# Editing a minibinder against a phosphate transport regulator

Our target was a phosphate transport regulator: MLFSSKKDKFSVMLGDIATNLNECSKYFVDYKIQNINSLKELSENMKEYETKGDSYIHQIIMELNKTFITPIEREDILQLAMHMDDVLDGLEHCSARFEMYSITNADEYMIKFVEWIHQCTIEISHAVELLSEKKLPNMRVHAIKIKDYESKCDDVLRASIKHLFATETNPIKIIQYKELYEMFEEIADSCQDVANTLETIIMRNA

We began with this minibinder: DDDDERRRRRLAAFFLIYSLYKRARKIAYSSSSSSPAARAARAQIRFLRSLARSLIHDLDPDMQRLAARRLQ

Here is the predicted structure of the unmutated complex.
Amino acid sequence: MLFSSKKDKFSVMLGDIATNLNECSKYFVDYKIQNINSLKELSENMKEYETKGDSYIHQIIMELNKTFITPIEREDILQLAMHMDDVLDGLEHCSARFEMYSITNADEYMIKFVEWIHQCTIEISHAVELLSEKKLPNMRVHAIKIKDYESKCDDVLRASIKHLFATETNPIKIIQYKELYEMFEEIADSCQDVANTLETIIMRNA
Amino acid sequence: DDDDERRRRRLAAFFLIYSLYKRARKIAYSSSSSSPAARAARAQIRFLRSLARSLIHDLDPDMQRLAARRLQ
């Protein structure tokens, strides 16, 4: 039996990026920090996800050089890949900050950030699978959900900053926690960039 | 042919710029945020991201879009 050409090679590679991202965010949300050694383990494993993501980006670029006609515009393939990679890198960078600042107790805001971002990566995975199946209009609901979750992260940022400045008196802690909250929101912004790219793909091809 | 060569050069440039962008992000977020190296890297991130986007903008000419649609 010959394999169907229903899924093109770029859809497969974009799917690999989305799957790796979803697995990375799942690992992060489920991880139980107990001590400094836990933080080192978290940071090392998150780095492995980031490295795997880098290799997928390089594969897409190499394949674009070899392919005359692509199923959607090259610009959109690269934008989608780049923004998914930005989310992955952001998660890895946040985990490194936990280790760098010896934050062994994630607070309620950090937990909410990671949970909302993980929900975004689930929707990204669904949208990318639908793209591979050429079910473009069905992708729209997932782009809408991603934007809603990003809005939730904006609310978390606002609440976290208000609480931090109302309760914390140690300026070193204020700097560290503010930076980390803002880094989580930057990840959510990258998720929104993925959603915007998905909408562009729908508009150009549906 | 000239369109193909221009596209290949832009993709090669994108590869290099994206690699620099990734390195700048690593420097900006893996060291102390107040260091001069981290501040320089943050400034470069915005520039490199903008340049990367410009290199991939409108990579496919209209004739190639039309050919792709006929194969769908």

Every structure here was predicted, and every binding outcome was computed from those structures rather than measured.

## 1. R65K

The predicted effect of R65K was a large drop in target engagement relative to the parent sequence, meaning the best design so far. The binder's Arg65 had rested against the target's Glu73 and formed a salt bridge with it. Lysine kept the charge, yet the variant could not be placed reliably, so arginine's reach or broader tip may have mattered.

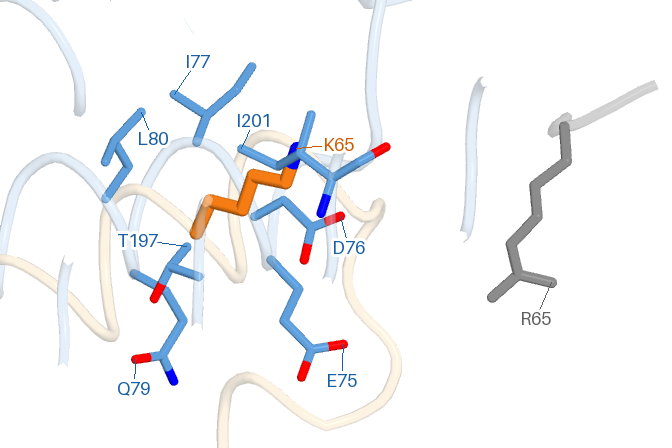
R65K, overlaid on the parent's pose near target Glu75, Asp76 and Gln79, with the old side chain gray, the new one orange and target residues blue. Each close-up shows one of several predicted models, with close polar atoms joined by dashes; some don't hold up in repeat predictions, and the text doesn't count them.

## 2. Y21N, R53H and I56H

The computed outcome for Y21N, R53H and I56H together was a heavy loss. On the binder, Tyr21 had hydrogen-bonded to target Asp86, Ile56 had packed against Leu78 and Gln79, and Arg53 had only grazed the surface. No dependable arrangement emerged, and we could not blame any single edit.

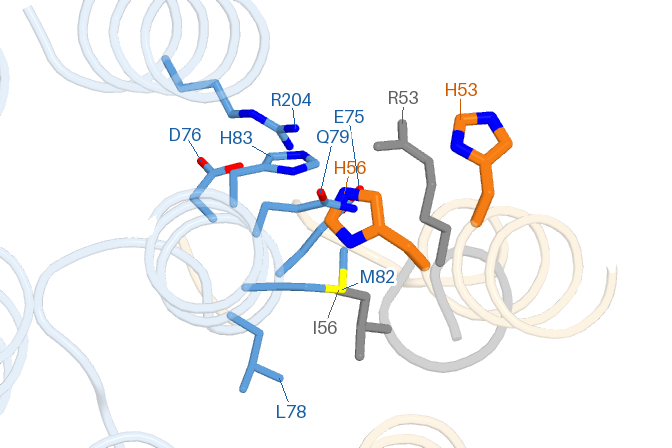
I56H and R53H, overlaid on the parent's pose near target Leu78, Gln79, Met82 and His83.

## 3. Y21V

The prediction was that Y21V greatly weakened binding. Valine had neither the ring that lay against target Asp86 nor the hydroxyl to bond with it, which plausibly explained why the binder's position became uncertain.

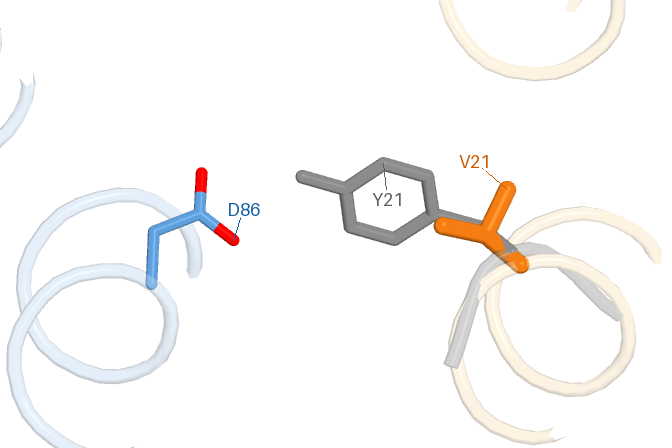
Y21V, overlaid on the parent's pose beside target Asp86.

## 4. F15Y

In the F15Y variant, modelled recognition of the target was far poorer. The binder's Phe15 had sat against target His58 and Ile61, and adding a hydroxyl left no convincing complex. Perhaps that patch had no room or partner for a polar tip.

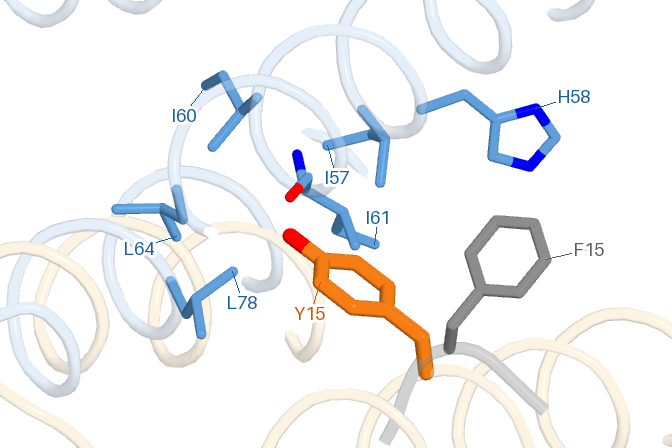
F15Y, overlaid on the parent's pose near target Ile57, His58 and Ile61.

## 5. S30L

S30L amounted to a major downgrade in predicted binding. The binder's Ser30 had merely brushed target Arg97 and Met100, yet the variant found no settled position. Leucine may have crowded the end of the first helix, but such faint contacts explained little.

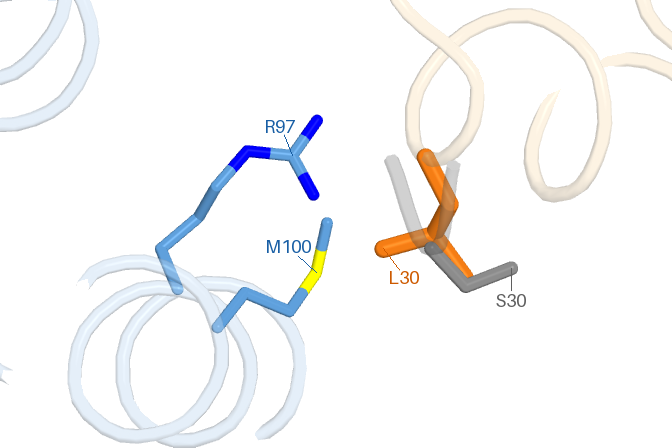
S30L beside target Arg97 and Met100.

## 6. F14I

With F14I, predicted engagement fell below that of the parent sequence. The binder's Phe14 had spanned target Ile61 and Leu78, whereas isoleucine reached only Ile61. The binder shifted: its Phe15 gained target Met62 and its Tyr18 gained Asp54 and His58, while its Arg7 left Arg74 and its Leu11 left Leu64. Apparently the exchange did not pay.

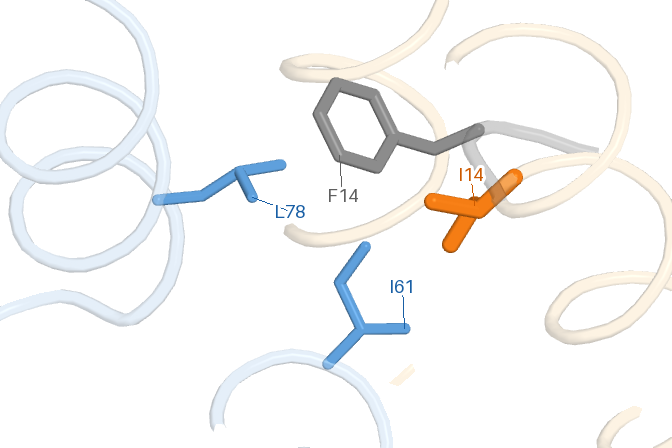
F14I beside target Ile61 and Leu78.

## 7. S30A, R42A and D60E

For S30A, R42A and D60E, the computed result was a large loss. The binder's loop residue Asp60 had held target Arg74 through packing, a salt bridge and a hydrogen bond to its backbone, while Ser30 and Arg42 had hardly met the target. The variant had no trustworthy placement. A longer acid might have spoiled the loop's fit, but that edit was never tested alone.

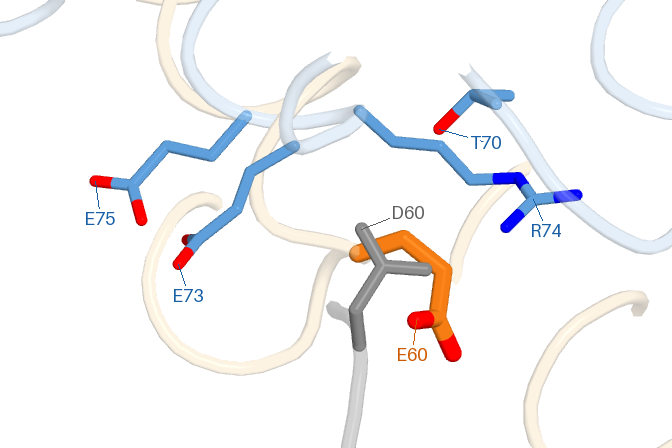
D60E, overlaid on the parent's pose near target Glu73, Arg74 and Glu75.

## 8. I56K

I56K was predicted to weaken binding severely. The binder's Ile56 had leaned on target Leu78 and Gln79, and with lysine the complex was poorly defined. Putting a charge against leucine was probably costly.

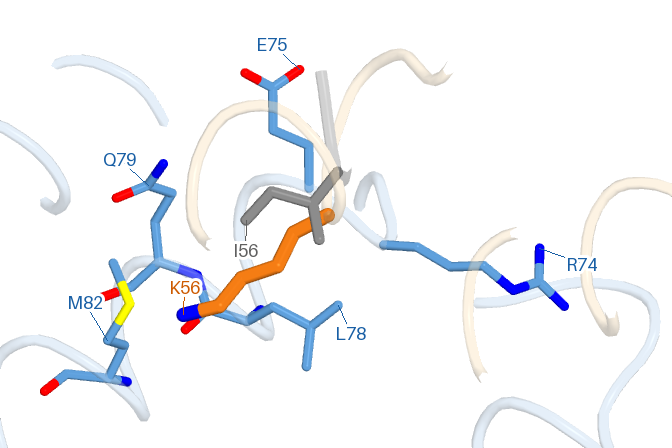
I56K, overlaid on the parent's pose near target Glu75, Leu78 and Gln79.

## 9. Y21A

In the Y21A variant, predicted recognition was much poorer than in the parent sequence. Alanine, like valine, removed the groups that met target Asp86 and left the binding position unresolved. Together with the asparagine variant, this suggested a need for tyrosine's combination of reach, ring and hydroxyl.

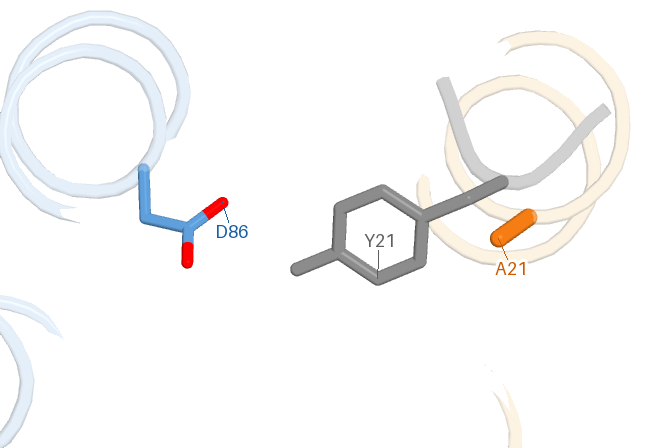
Y21A beside target Asp86.

## 10. L11F

L11F came out as a steep downgrade in modelled binding. The binder's Leu11 had nestled against target Leu64 and Asn65. Phenylalanine was also hydrophobic but gave no reliable fit, so its rigid ring may have been too bulky.

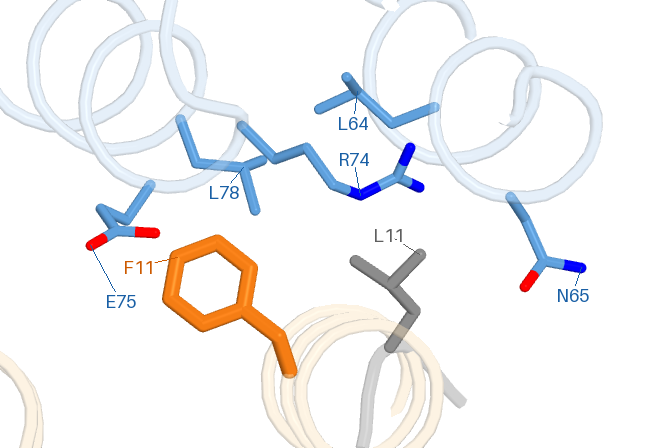
L11F near target Leu64, Asn65 and Leu78.

## 11. F14L

F14L improved predicted engagement, and this variant replaced the starting design as the parent sequence. Leucine kept target Ile61 and gave up Leu78, and the binder moved. Its Arg7 and Arg10 gained hydrogen bonds with target Asn65, its Leu11 traded Leu64 for Met62, and Arg7 left the like-charged Arg74.

Remember that isoleucine had also shed Leu78 and that repulsion, yet fared worse. The difference probably lay in shape: leucine branches farther from the backbone and generally suits a helix better.

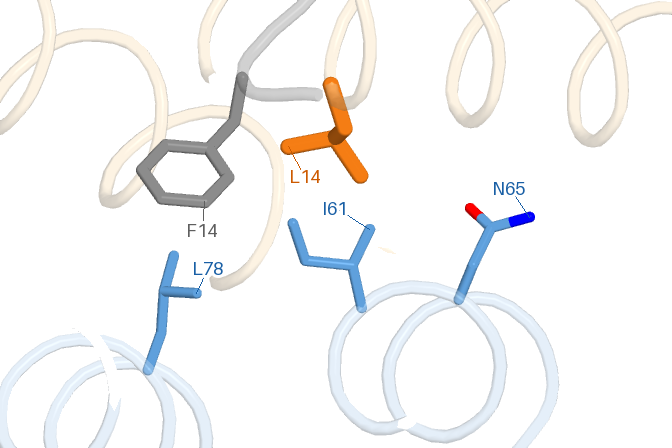
F14L near target Ile61, Asn65 and Leu78.

## 12. R42Y

Against the new parent sequence, the computed outcome for R42Y was a wash, and the edit was dropped. The binder's Arg42 had by now formed a salt bridge with target Glu186. Tyrosine packed against that residue instead, while binder Ile56 lost touch with target Glu75. Packing seemed able to stand in for charge pairing here.

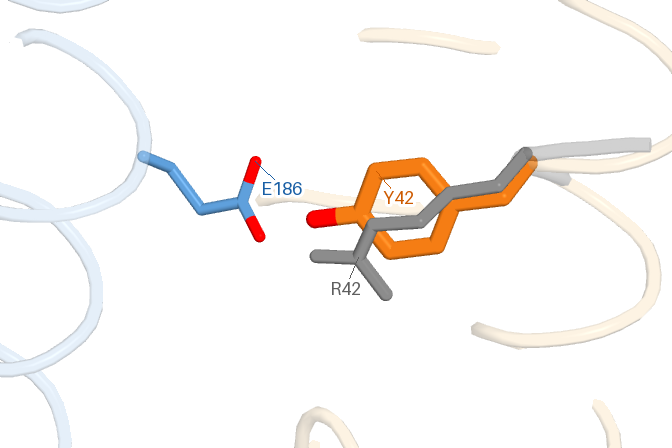
R42Y beside target Glu186.

## 13. Y29F

The prediction was that Y29F left binding about unchanged, so the binder kept Tyr29. Both rings lay against target Gly90, His93, Met183 and Glu186. Phenylalanine added Ile187, while binder Ile56 again lost target Glu75. The ring, rather than the hydroxyl, appeared to do the work.

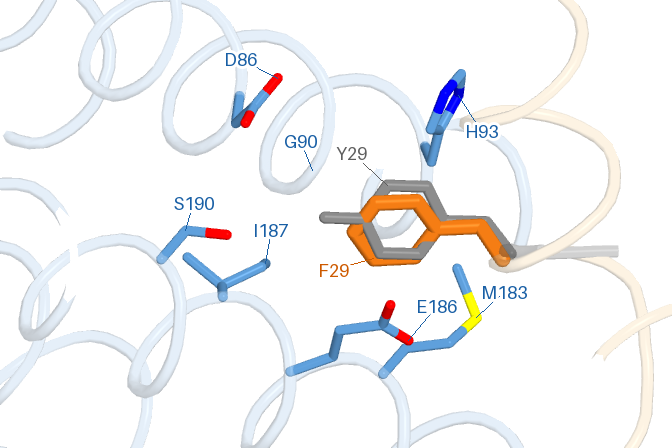
Y29F among target Gly90, His93, Met183, Glu186 and Ile187.

## 14. D62E

In the D62E variant, modelled recognition roughly equalled that of the parent sequence, and the edit was not kept. Neither acid at this position in the binder's third helix made lasting contact with the target, which fitted the result.

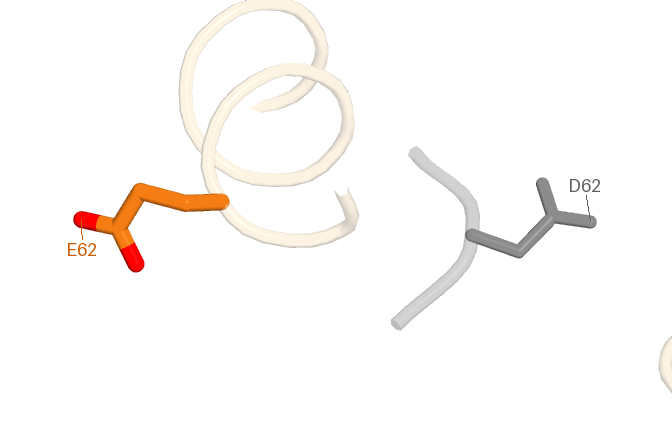
D62E, with the parent overlaid on the new pose and no target residue near enough to draw.

## 15. A28M

A28M was an upgrade to predicted binding and joined the parent sequence. The binder's Ala28 had made no steady contact, but methionine reached target Glu186, presumably lying along the carbon portion of that side chain. This apparently outweighed losing the packing of binder Tyr18 on target Asp54 and the salt bridge from binder Lys22 to target Asp89.

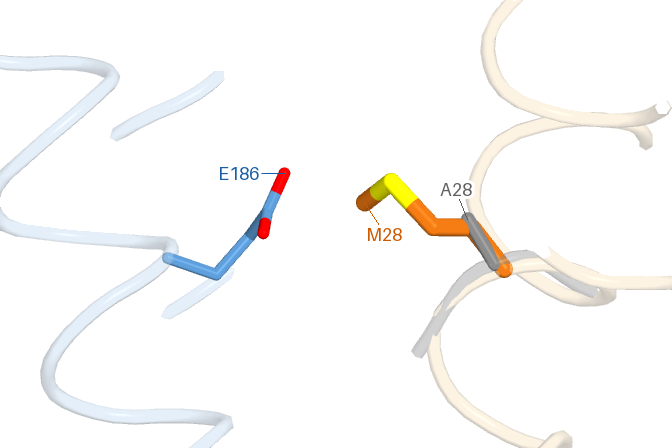
A28M beside target Glu186.

## 16. L16S, S33P and R49L

Together, L16S, S33P and R49L improved predicted engagement, and all were carried forward. The binder's Arg49 had touched target His83 and paired with Asp86, whereas leucine settled against Gln79 and Met82, a reasonable home for a nonpolar group. In the binder's loop, Pro33 replaced a hydrogen bond to target Glu182 with packing. Position 16 had no steady contact before or after.

Elsewhere, binder Tyr18 gained packing on target Asp54 and Met82, and binder Arg53 formed a salt bridge with Asp76. No variant separated these edits, so the credit belonged to the set.

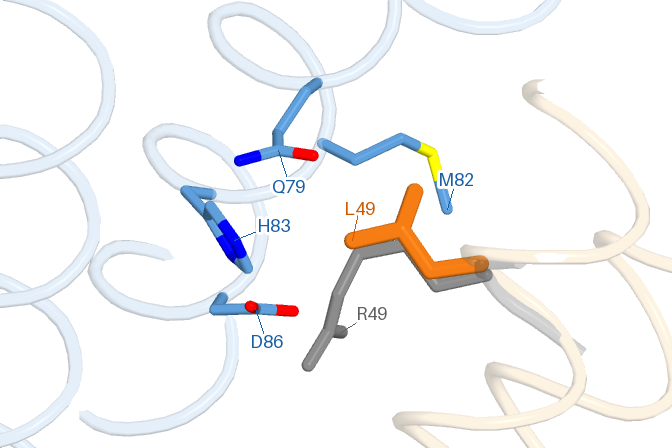
R49L near target Gln79, Met82, His83 and Asp86.

## What this target wants from a binder

The best design carried F14L, L16S, A28M, S33P and R49L. It had a confidently modelled interface and was predicted to bind far better than the start.

Here was its sequence: DDDDERRRRRLAALFSIYSLYKRARKIMYSSSPSSPAARAARAQIRFLLSLARSLIHDLDPDMQRLAARRLQ

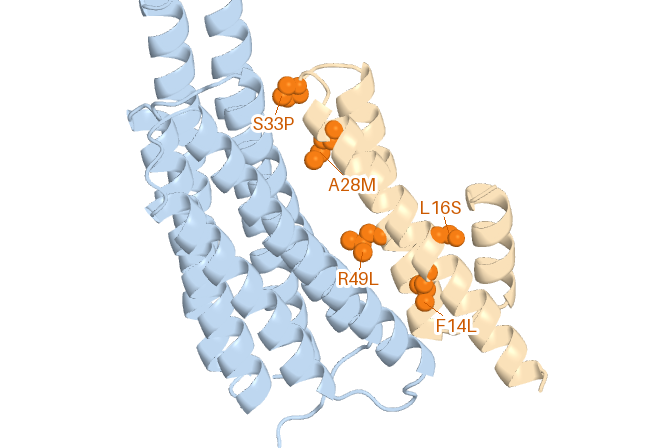
The whole final complex, with the target pale blue, the binder pale orange and side chains that differ from the start as orange spheres.

So what did the predictions favor? The binder's first helix carried most of the interface. Leu11, Leu14 and Phe15 covered the hydrophobic patch around target Ile61, with leucine preferred at 14 over phenylalanine or isoleucine. Farther along, the target's acids suited hydrogen-bond donors and positive charges: binder Tyr18 met Asp54 and Asp85, Tyr21 met Asp86, Lys22 met Asp54, and Arg25 met Asp85, Asp86 and Asp89. Near target Glu186, the predictions favored methionine at binder position 28 and accepted either tyrosine or phenylalanine at 29.

On the binder's second helix, they favored nonpolar Ile56 over lysine. Leu49 against target Met82 and Arg53 beside target Asp76 also belonged to the best arrangement, although their individual worth was untested.

The predictions argued against shrinking binder Tyr21, adding a hydroxyl at 15, adding bulk at 11 or 30, and placing lysine at 56 or 65. Those warnings all came from the starting design, before the binder shifted, and may not all transfer to the final one.